Shaping an antibody against a DUF1905 protein

The target is a bacterial DUF1905 domain-containing protein, or possibly one domain of it. Its binding site spans strands and loops, combining a hydrophobic patch with a glutamate and several lysines.

Target sequence: VLKMPQVVCSVGEIFPGMHCLWVPDETVNSFGKQKRVIATAAKLQWHCAFNKSKTHGYYIYLNKEKFKELNLKNGSKIKIDFKADTTDLQ

Starting antibody Fv: VH: EVQLQQSGAELVRPGALVKLSCKASGFTITSFGMHWVKQRPEQGLEWIGWIHLKKGKIIYDPRFRGKASITADTSSNTAYLQLSSLTSEDAAVYYCATGSEHDRTIGAYWGQGTTLTVSA VL: DIQMTQSPSSLFASLGGKVTITCKASQDIDEDLAWFQHKPGKGPRLLIHYTDNLMPGIPSRFSGSGSGRDYSFSISNLEPEDIATYYCLQDYDGVTFGGGTKLEIK

Here is the predicted structure of the unmutated complex.
């Protein structure tokens, strides 16, 4: 297990003033029912969860601090590593 | 700062028509849409419908077809709920709520509500 | 039409304490369940989306859980600002709301 491929996510704004990263369906499906994950981008690593959009697939929230630190804007693309956050699975 | 400001209380007679407004600031209603919700103490909350101008969609709960008409004005960034043929069943508090960019997920911000009283 | 049964309808609790509110759906809603806070004179405020995802800016003392038909919402370390009515909402198929829970703090 050398590595999992990085996933290209698009930056969006799911609700007014609330930024997100759109995650490809195939990536989310590879986690099965595992909803909580650890995301890694450049120098940042954080806990998050996949959220479901009825018509646009899956996303994770990106808070204002991370949005600013990663120097993102709506429509940007960014590579993310995801792995399961199994510490909270029971 | 995202805000929804609703119009003031209305007192109307049975059979009349009323138009309620919801002005958005801090975002454009064109891109995120708007929901309308009815609240009565004994009936709880009921979803009326949703408009999303960028998607070109207006969807009503079947119970409100023929009763409600949802419109929006992009120049004033305001959504409207028109209610026709008013009866005592229409007396309620009406809320607007933001939508999401891509679908009809009911959103994070709600207006303060508008009280509608229907009196003979 | 999916019905949401929220309980209890009212609660009394102490500052610093913890409360739990439940919602039961009439069918499986695939975790498509939100929790809202409503204070007098203000519009409702979304706290939690998709069962357990805190909205940006919401303190971690708010939490949600559940699956299938059964969902729970908890507030720990209760503060005076938490006095409000809380609602659940499903939007898996149509949109329906729970009956609400009025929280009082002594």
């Amino acid at each position: 297990v050398l590595k999992m491929p990085q996933v290209v996510c698009s930056v969006g704004e799911i609700f007014p003033g609330m930024h997100c990263l759109w995650v490809p369906d195939e990536t989310v499906n590879s986690f099965g029912k595992q909803k909580r994950v650890i995301a890694t981008a450049a120098k940042l690593q954080w806990h998050c969860a996949f959220n479901k959009s009825k018509t646009h697939g899956y996303y994770i929230y990106l808070n204002k601090e991370k949005f600013k630190e990663l120097n993102l804007k709506n429509g940007s693309k960014i590579k993310i590593d995801f792995k399961a956050d199994t510490t909270d699975l029971q | 700062e995202v805000q929804l400001q609703q119009s003031g209380a209305e007192l109307v007679r049975p059979g009349a028509l009323v138009k309620l407004s919801c002005k958005a600031s801090g975002f454009t209603i064109t891109s995120f849409g708007m929901h309308w919700v009815k609240q009565r103490p004994e009936q709880g909350l009921e979803w009326i419908g949703w408009i999303h101008l960028k998607k070109g969609k207006i969807i009503y709960d079947p119970r409100f077809r023929g009763k409600a008409s949802i419109t929006a004005d992009t120049s004033s960034n305001t959504a409207y709920l028109q209610l026709s043929s008013l009866t005592s069943e229409d007396a309620a508090v009406y809320y607007c709520a933001t939508g999401s960019e891509h679908d009809r997920t009911i959103g994070a911000y709600w207006g303060q509500g508008t009280t509608l009283t229907v009196s003979a | 039409d999916i019905q949401m049964t929220q309980s209890p309808s009212s609660l009394f609790a102490s500052l610093g304490g913890k409360v739990t509110i439940t919602c039961k759906a009439s069918q499986d809603i695939d975790e498509d369940l939100a929790w809202f806070q409503h204070k007098p004179g203000k519009g409702p405020r979304l706290l939690i989306h998709y069962t357990d995802n805190l909205m940006p800016g919401i303190p971690s003392r708010f939490s949600g859980s559940g699956s299938g038909r059964d969902y729970s919402f908890s507030i720990s370390n209760l503060e005076p600002e938490d006095i409000a009515t809380y609602y659940c909402l499903q939007d898996y198929d149509g949109v329906t709301f729970g009956g609400g829970t009025k929280l009082e703090i002594k």

Every structure and binding outcome described here is computed, not measured. Antibody residues carry H: (heavy) or L: (light) and are numbered sequentially along each chain; unprefixed residues belong to the target. Each candidate is compared with its parent, the best design so far.

We first assess H:p.Glu101Arg. Predicted verdict: a gain. In CDR-H3, H:Glu101 makes only a backbone hydrogen bond with Ile14. Arginine keeps it and adds both a salt bridge to Glu13 and a hydrogen bond to that residue's backbone. Replacing a like charge with an opposite one probably explains the benefit. This candidate becomes the parent.

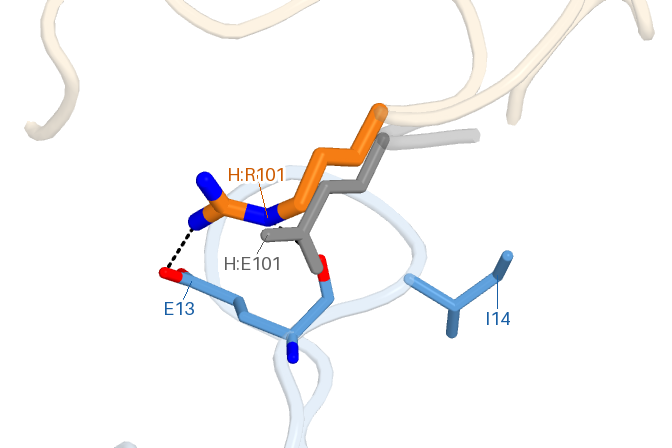
H:p.Glu101Arg beside Glu13 and Ile14, with the old side chain gray, the new one orange and target residues blue. These views use one predicted model apiece and draw its polar contacts as dashes; some don't hold up in repeat predictions, and the text doesn't count them.

The H:p.Ser31Asn/H:p.Arg101Pro/L:p.Tyr92Lys variant is predicted to engage the target less strongly than the parent. Proline has neither a positive charge nor a backbone NH, and the bonds to Glu13 and Ile14 disappear. The other two positions have little or no target contact before or after, making proline the likeliest cause.

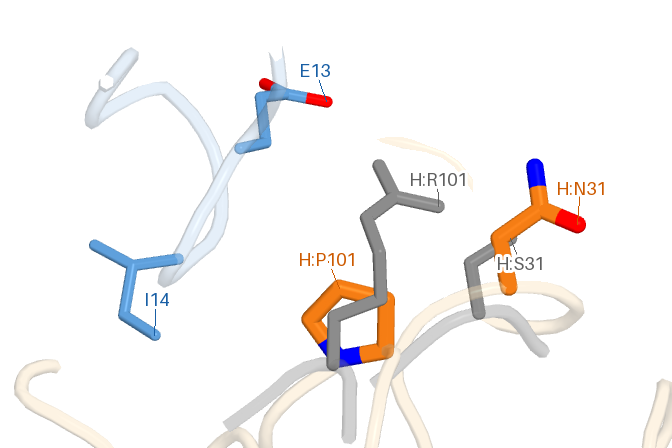
H:p.Arg101Pro and H:p.Ser31Asn, shown with Glu13 and Ile14.

In silico, the affinity of H:p.Phe32Leu/L:p.Pro56Trp declines sharply. In CDR-H1, H:Phe32 lies against Glu13, Phe15 and Pro16, whereas leucine reaches only Pro16. H:Arg101 also loses its bond to the Glu13 backbone. The new CDR-L2 tryptophan keeps proline's contact with Tyr61 and adds Asn63. Either mutation could contribute to the decline.

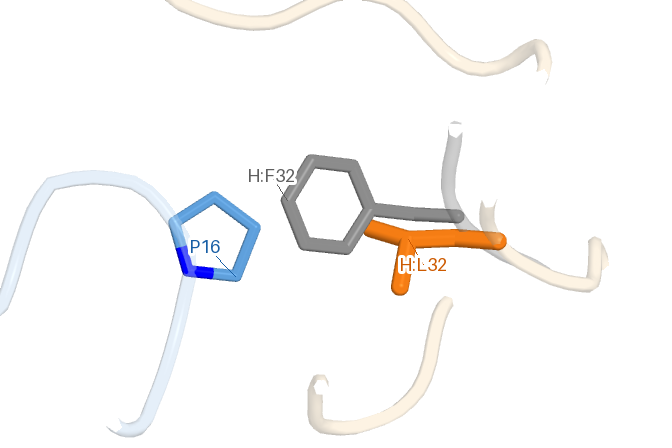
H:p.Phe32Leu beside Pro16, with the parent laid onto the new pose.

Next is H:p.Arg101Tyr/L:p.Pro56Leu. Predicted verdict: a loss. Tyrosine preserves the backbone bond with Ile14 but gives up both links to Glu13. Leucine rests on Tyr61 as proline does, so the missing arginine is the more plausible explanation.

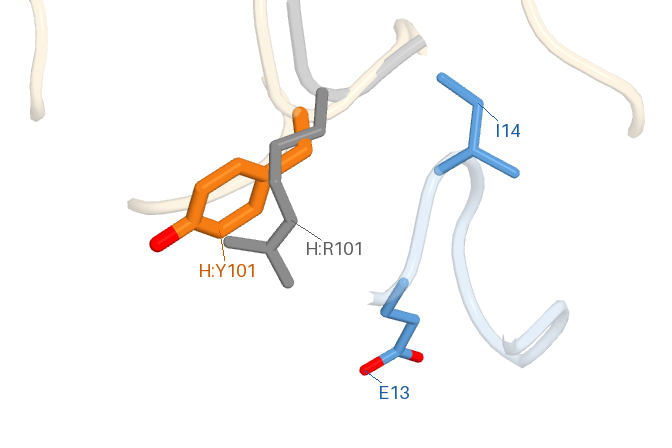
H:p.Arg101Tyr with Glu13 and Ile14.

The H:p.Phe27Asn/H:p.Phe32Ala/L:p.Asp91Leu variant is expected to bind far less strongly than the parent. It removes two aromatic rings from around Pro16 and a CDR-L3 carboxylate that pairs with Lys54. No reliable bound arrangement emerges, so its new contacts cannot be described.

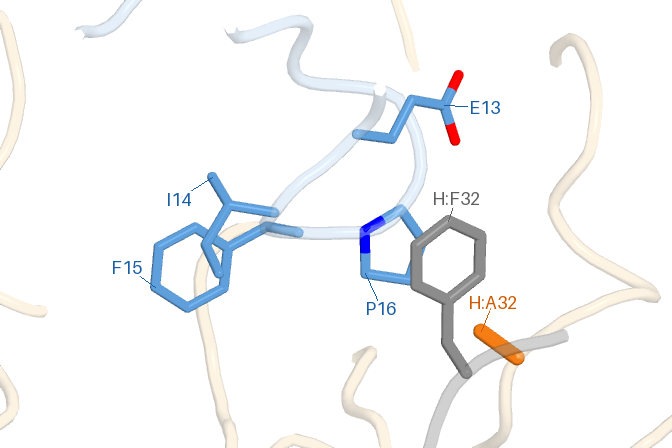
H:p.Phe32Ala with the target stretch from Glu13 to Pro16.

For H:p.Ser100Gly/H:p.Arg101Tyr/H:p.Asp103Pro, computed affinity falls below the parent's. Tyrosine finds contacts with Trp22, Ser53, Lys54 and His56, but the Glu13 salt bridge goes, and H:His102 leaves Trp22 and His56. Glycine loosens the contact with Phe15, while proline abandons aspartate's hold on Lys54 and Thr55. The rearranged loop apparently surrenders more than it recovers.

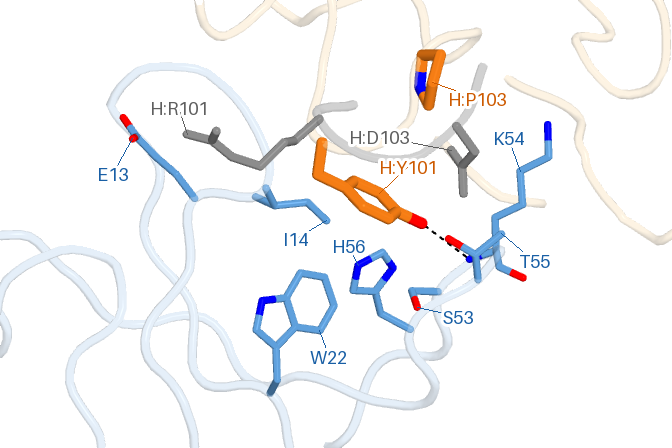
H:p.Arg101Tyr and H:p.Asp103Pro with Glu13, Ile14, Trp22 and Ser53 to His56.

Now consider H:p.Ala108Gly. Predicted verdict: neutral. Both residues only graze Met18, although L:Pro56 gains a contact there. The methyl group of this CDR-H3 alanine seems to contribute little, and the parent is retained.

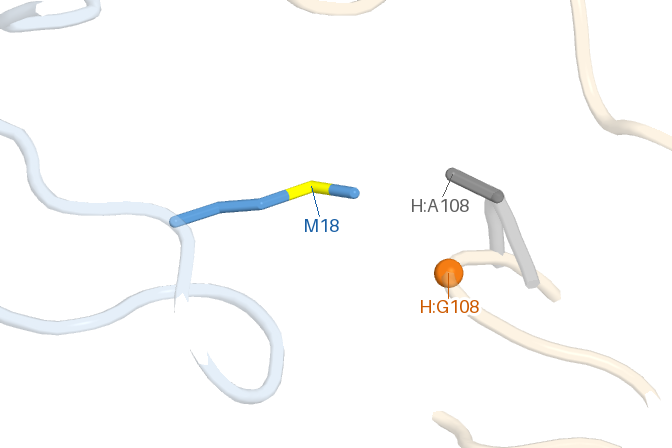
H:p.Ala108Gly near Met18.

The H:p.Gly99Asn/H:p.Ser100Tyr/L:p.Pro56Leu variant is predicted to engage much more weakly than the parent. Beforehand, H:Gly99 skims Ile14, Phe15 and Pro16, H:Ser100 sits against Phe15, and L:Pro56 meets Tyr61. Larger residues might crowd CDR-H3, but the complex is too uncertain to show this.

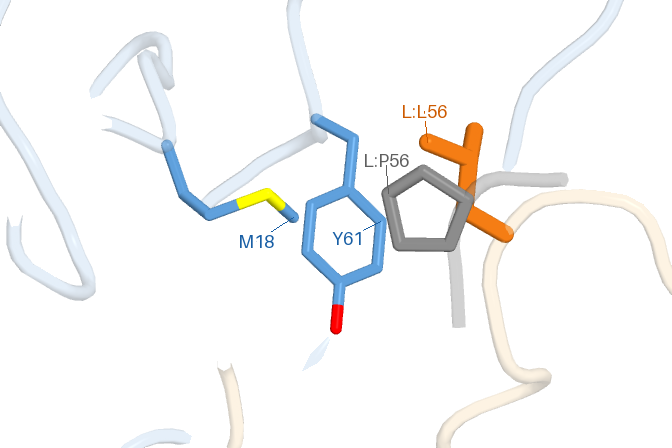
L:p.Pro56Leu with Met18 and Tyr61.

In silico, H:p.Phe32Thr lowers affinity relative to the parent. Threonine retains Pro16 but not Glu13 or Phe15. Nearby, H:Thr98 leaves Pro16, and the hydrogen bond to the Glu13 backbone passes from H:Arg101 to H:His102. This single mutation suggests that, in these surroundings, a small polar side chain replaces the ring's hydrophobic packing poorly.

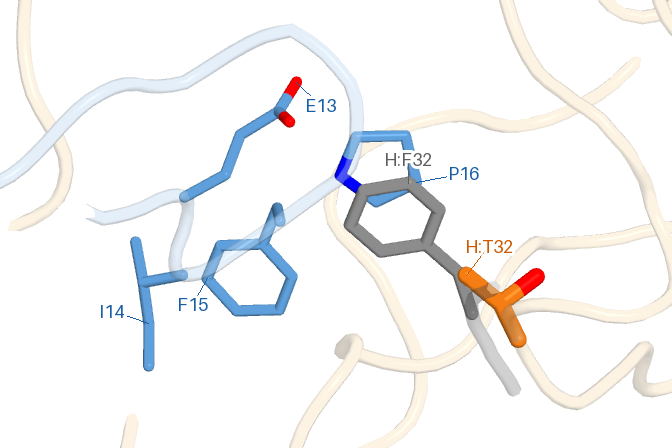
H:p.Phe32Thr with Glu13, Ile14, Phe15 and Pro16.

We turn to H:p.Phe27Arg/H:p.Phe32Leu/H:p.Ala108Trp. Predicted verdict: a large loss. The new arginine touches Gly17 as well as Pro16, and tryptophan covers Ile14, Phe15 and Met18, while leucine keeps only Pro16. The antibody shifts, and H:Arg101 loses both links to Glu13. Added contacts may count for little when established ones are displaced.

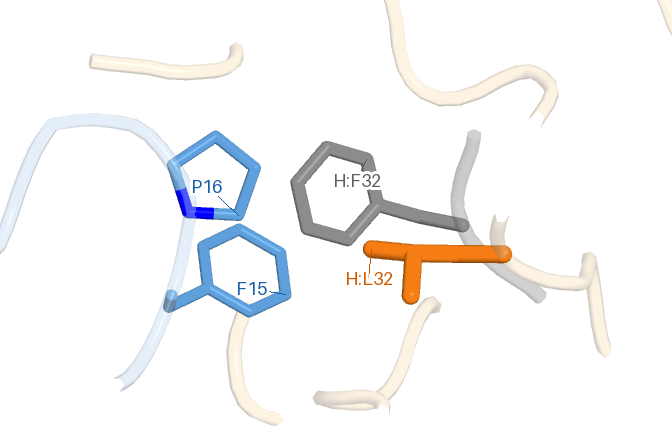
H:p.Phe32Leu with Phe15 and Pro16, the parent superimposed on the new pose.

The H:p.Phe32Gln/H:p.Asp103Leu/H:p.Ile106Val variant is expected to hold the target far less strongly than the parent. It puts a polar group where a ring meets Phe15 and Pro16, removes the aspartate that bonds to Thr55, and shortens a residue at the edge of Phe15. The antibody cannot be placed with confidence, leaving the cause unresolved.

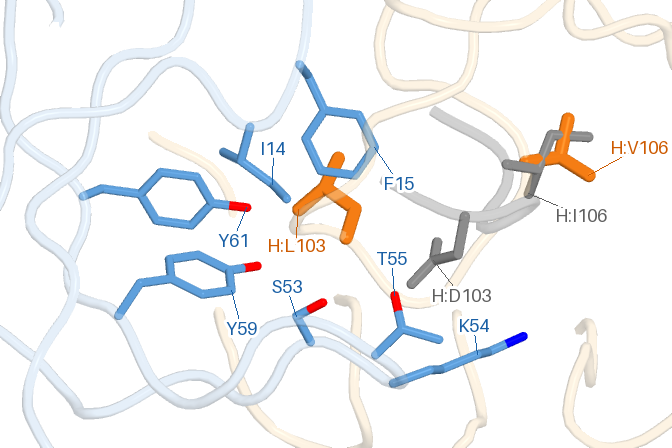
H:p.Asp103Leu and H:p.Ile106Val laid onto the parent's pose, with Phe15, Ser53, Lys54 and Thr55.

With H:p.Arg101His, modelled affinity declines. The backbone bond with Ile14 survives, but both links to Glu13 vanish. Histidine is shorter than arginine and mostly uncharged, so this isolated change supports a need for reach and positive charge.

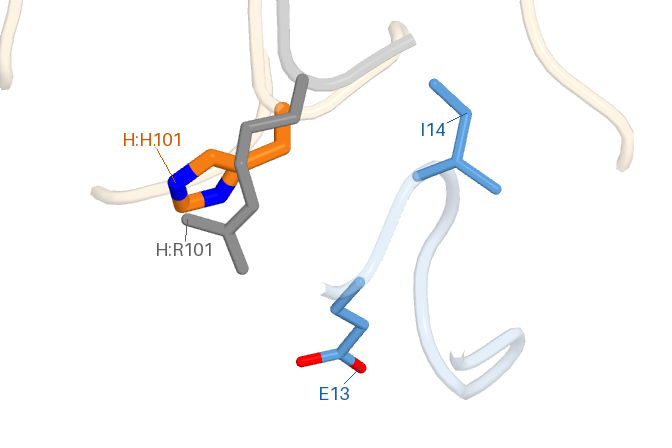
H:p.Arg101His beside Glu13 and Ile14.

The next candidate is H:p.His102Tyr/L:p.Gly94Leu. Predicted verdict: a gain. Tyrosine preserves histidine's packing against Trp22 and His56 and its backbone bond to Thr55, and the larger ring also reaches Ile14. Neither residue at the CDR-L3 position makes lasting target contact. Tyrosine is the likelier contributor, though an indirect effect of leucine remains possible. Both pass into the new parent.

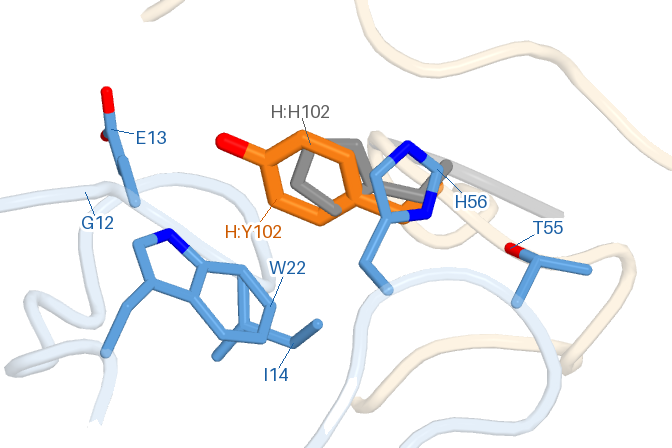
H:p.His102Tyr among Ile14, Trp22, Thr55 and His56.

The H:p.Tyr102Ser/L:p.Asp32Glu/L:p.Asp52Asn variant is predicted to engage far less strongly than this parent. Serine still meets Thr55 and His56 but loses Ile14 and Trp22. Neutral L:Asn52 forfeits the salt bridge to Lys35, whereas L:Glu32 maintains the one to Lys54. Lost packing and lost charge pairing may both matter.

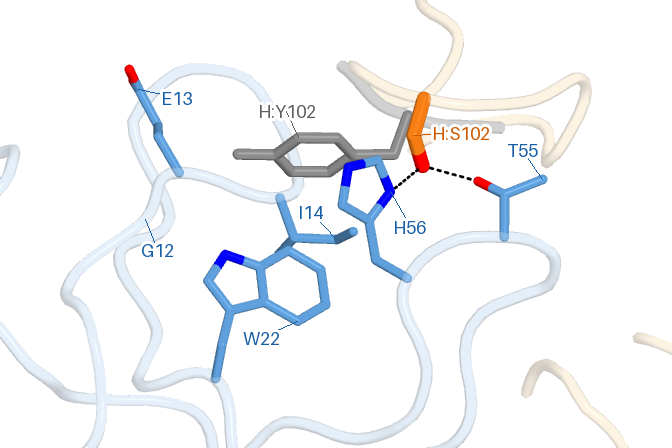
H:p.Tyr102Ser with Ile14, Trp22, Thr55 and His56.

In silico, the affinity of H:p.Phe32Arg drops steeply. Arginine keeps Pro16 and forms a salt bridge with Glu13, but it leaves Phe15, and H:Arg101 loses its bond to the Glu13 backbone. A charge seems ill suited to this largely hydrophobic spot, even when it finds a partner.

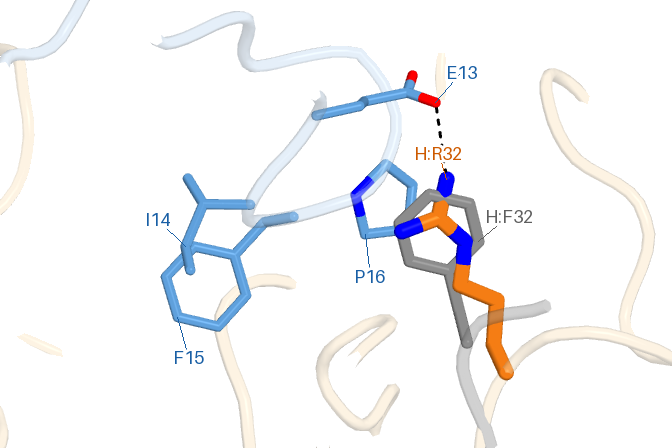
H:p.Phe32Arg beside the stretch from Glu13 to Pro16.

We now assess H:p.Phe32Ile/H:p.Gly99Glu/H:p.Ala108Gly. Predicted verdict: a gain. Isoleucine retains only Pro16, and the other two positions remain marginal contacts. H:Arg101, however, stays fully attached to Glu13, H:Tyr102 adds packing on Glu13 and a bond to its backbone, and H:Ser100 meets Ile14. CDR-H3 may settle more favorably, but the mutated residues' own contacts do not explain the gain. H:p.Ala108Gly alone is neutral in an earlier parent, and the other two are untested singly. All three are kept.

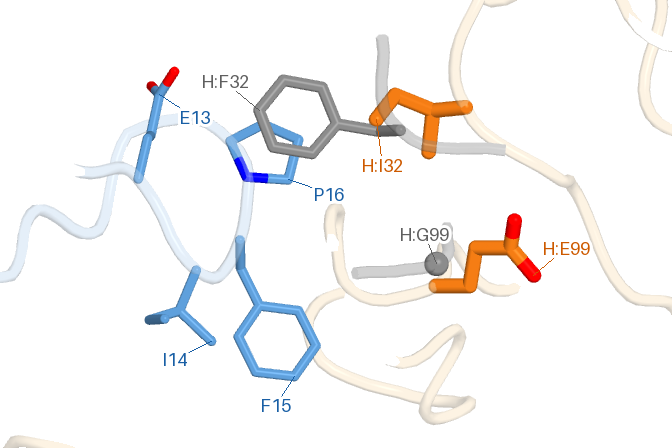
H:p.Phe32Ile and H:p.Gly99Glu with Glu13, Ile14, Phe15 and Pro16.

The best design overall is therefore H:p.Phe32Ile/H:p.Gly99Glu/H:p.Glu101Arg/H:p.His102Tyr/H:p.Ala108Gly/L:p.Gly94Leu. It is predicted to bind far better than the starting antibody, with moderate confidence in the modelled interface.

Final sequence: VH: EVQLQQSGAELVRPGALVKLSCKASGFTITSIGMHWVKQRPEQGLEWIGWIHLKKGKIIYDPRFRGKASITADTSSNTAYLQLSSLTSEDAAVYYCATESRYDRTIGGYWGQGTTLTVSA VL: DIQMTQSPSSLFASLGGKVTITCKASQDIDEDLAWFQHKPGKGPRLLIHYTDNLMPGIPSRFSGSGSGRDYSFSISNLEPEDIATYYCLQDYDLVTFGGGTKLEIK

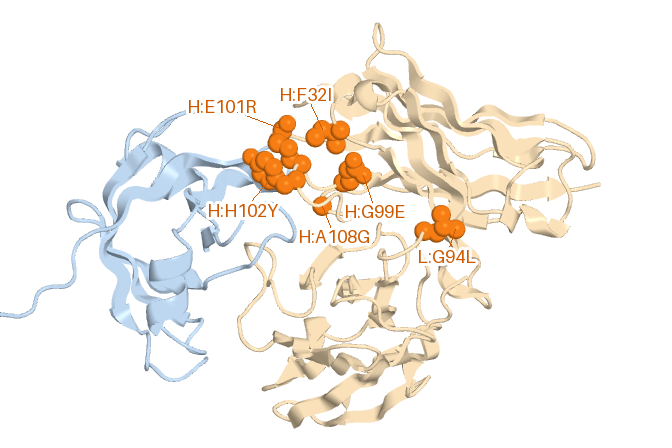
The final complex, with the target pale blue, the antibody pale orange and side chains that differ from the start as orange spheres.

Against this target, the predictions favor a CDR-H3 that joins the Glu13 strand to the Lys54 loop. They prefer a long, positive side chain at H:101 for Glu13 and, on evidence from combined mutations, a large aromatic one at H:102 for Ile14, Trp22 and His56. Small H:Ser100 fits against Phe15, and polar H:Asp103 bonds along Ser53 to Thr55. Hydrophobic residues at H:27 and H:32 cover Pro16, while L:Met55 and L:Pro56 cover Phe15, Met18 and Tyr61. Acidic residues at L:32 and L:52 pair with Lys54 and Lys35.

The predictions discourage replacing H:Arg101 or placing polar or charged residues at H:32. Hydrophobicity alone is no guarantee at H:32, since leucine appears only in losing combinations and isoleucine in one winning combination. Less directly, they argue against bulky rings at H:100 or H:108, a small residue at H:102, and removal of the acids at H:103 and L:52.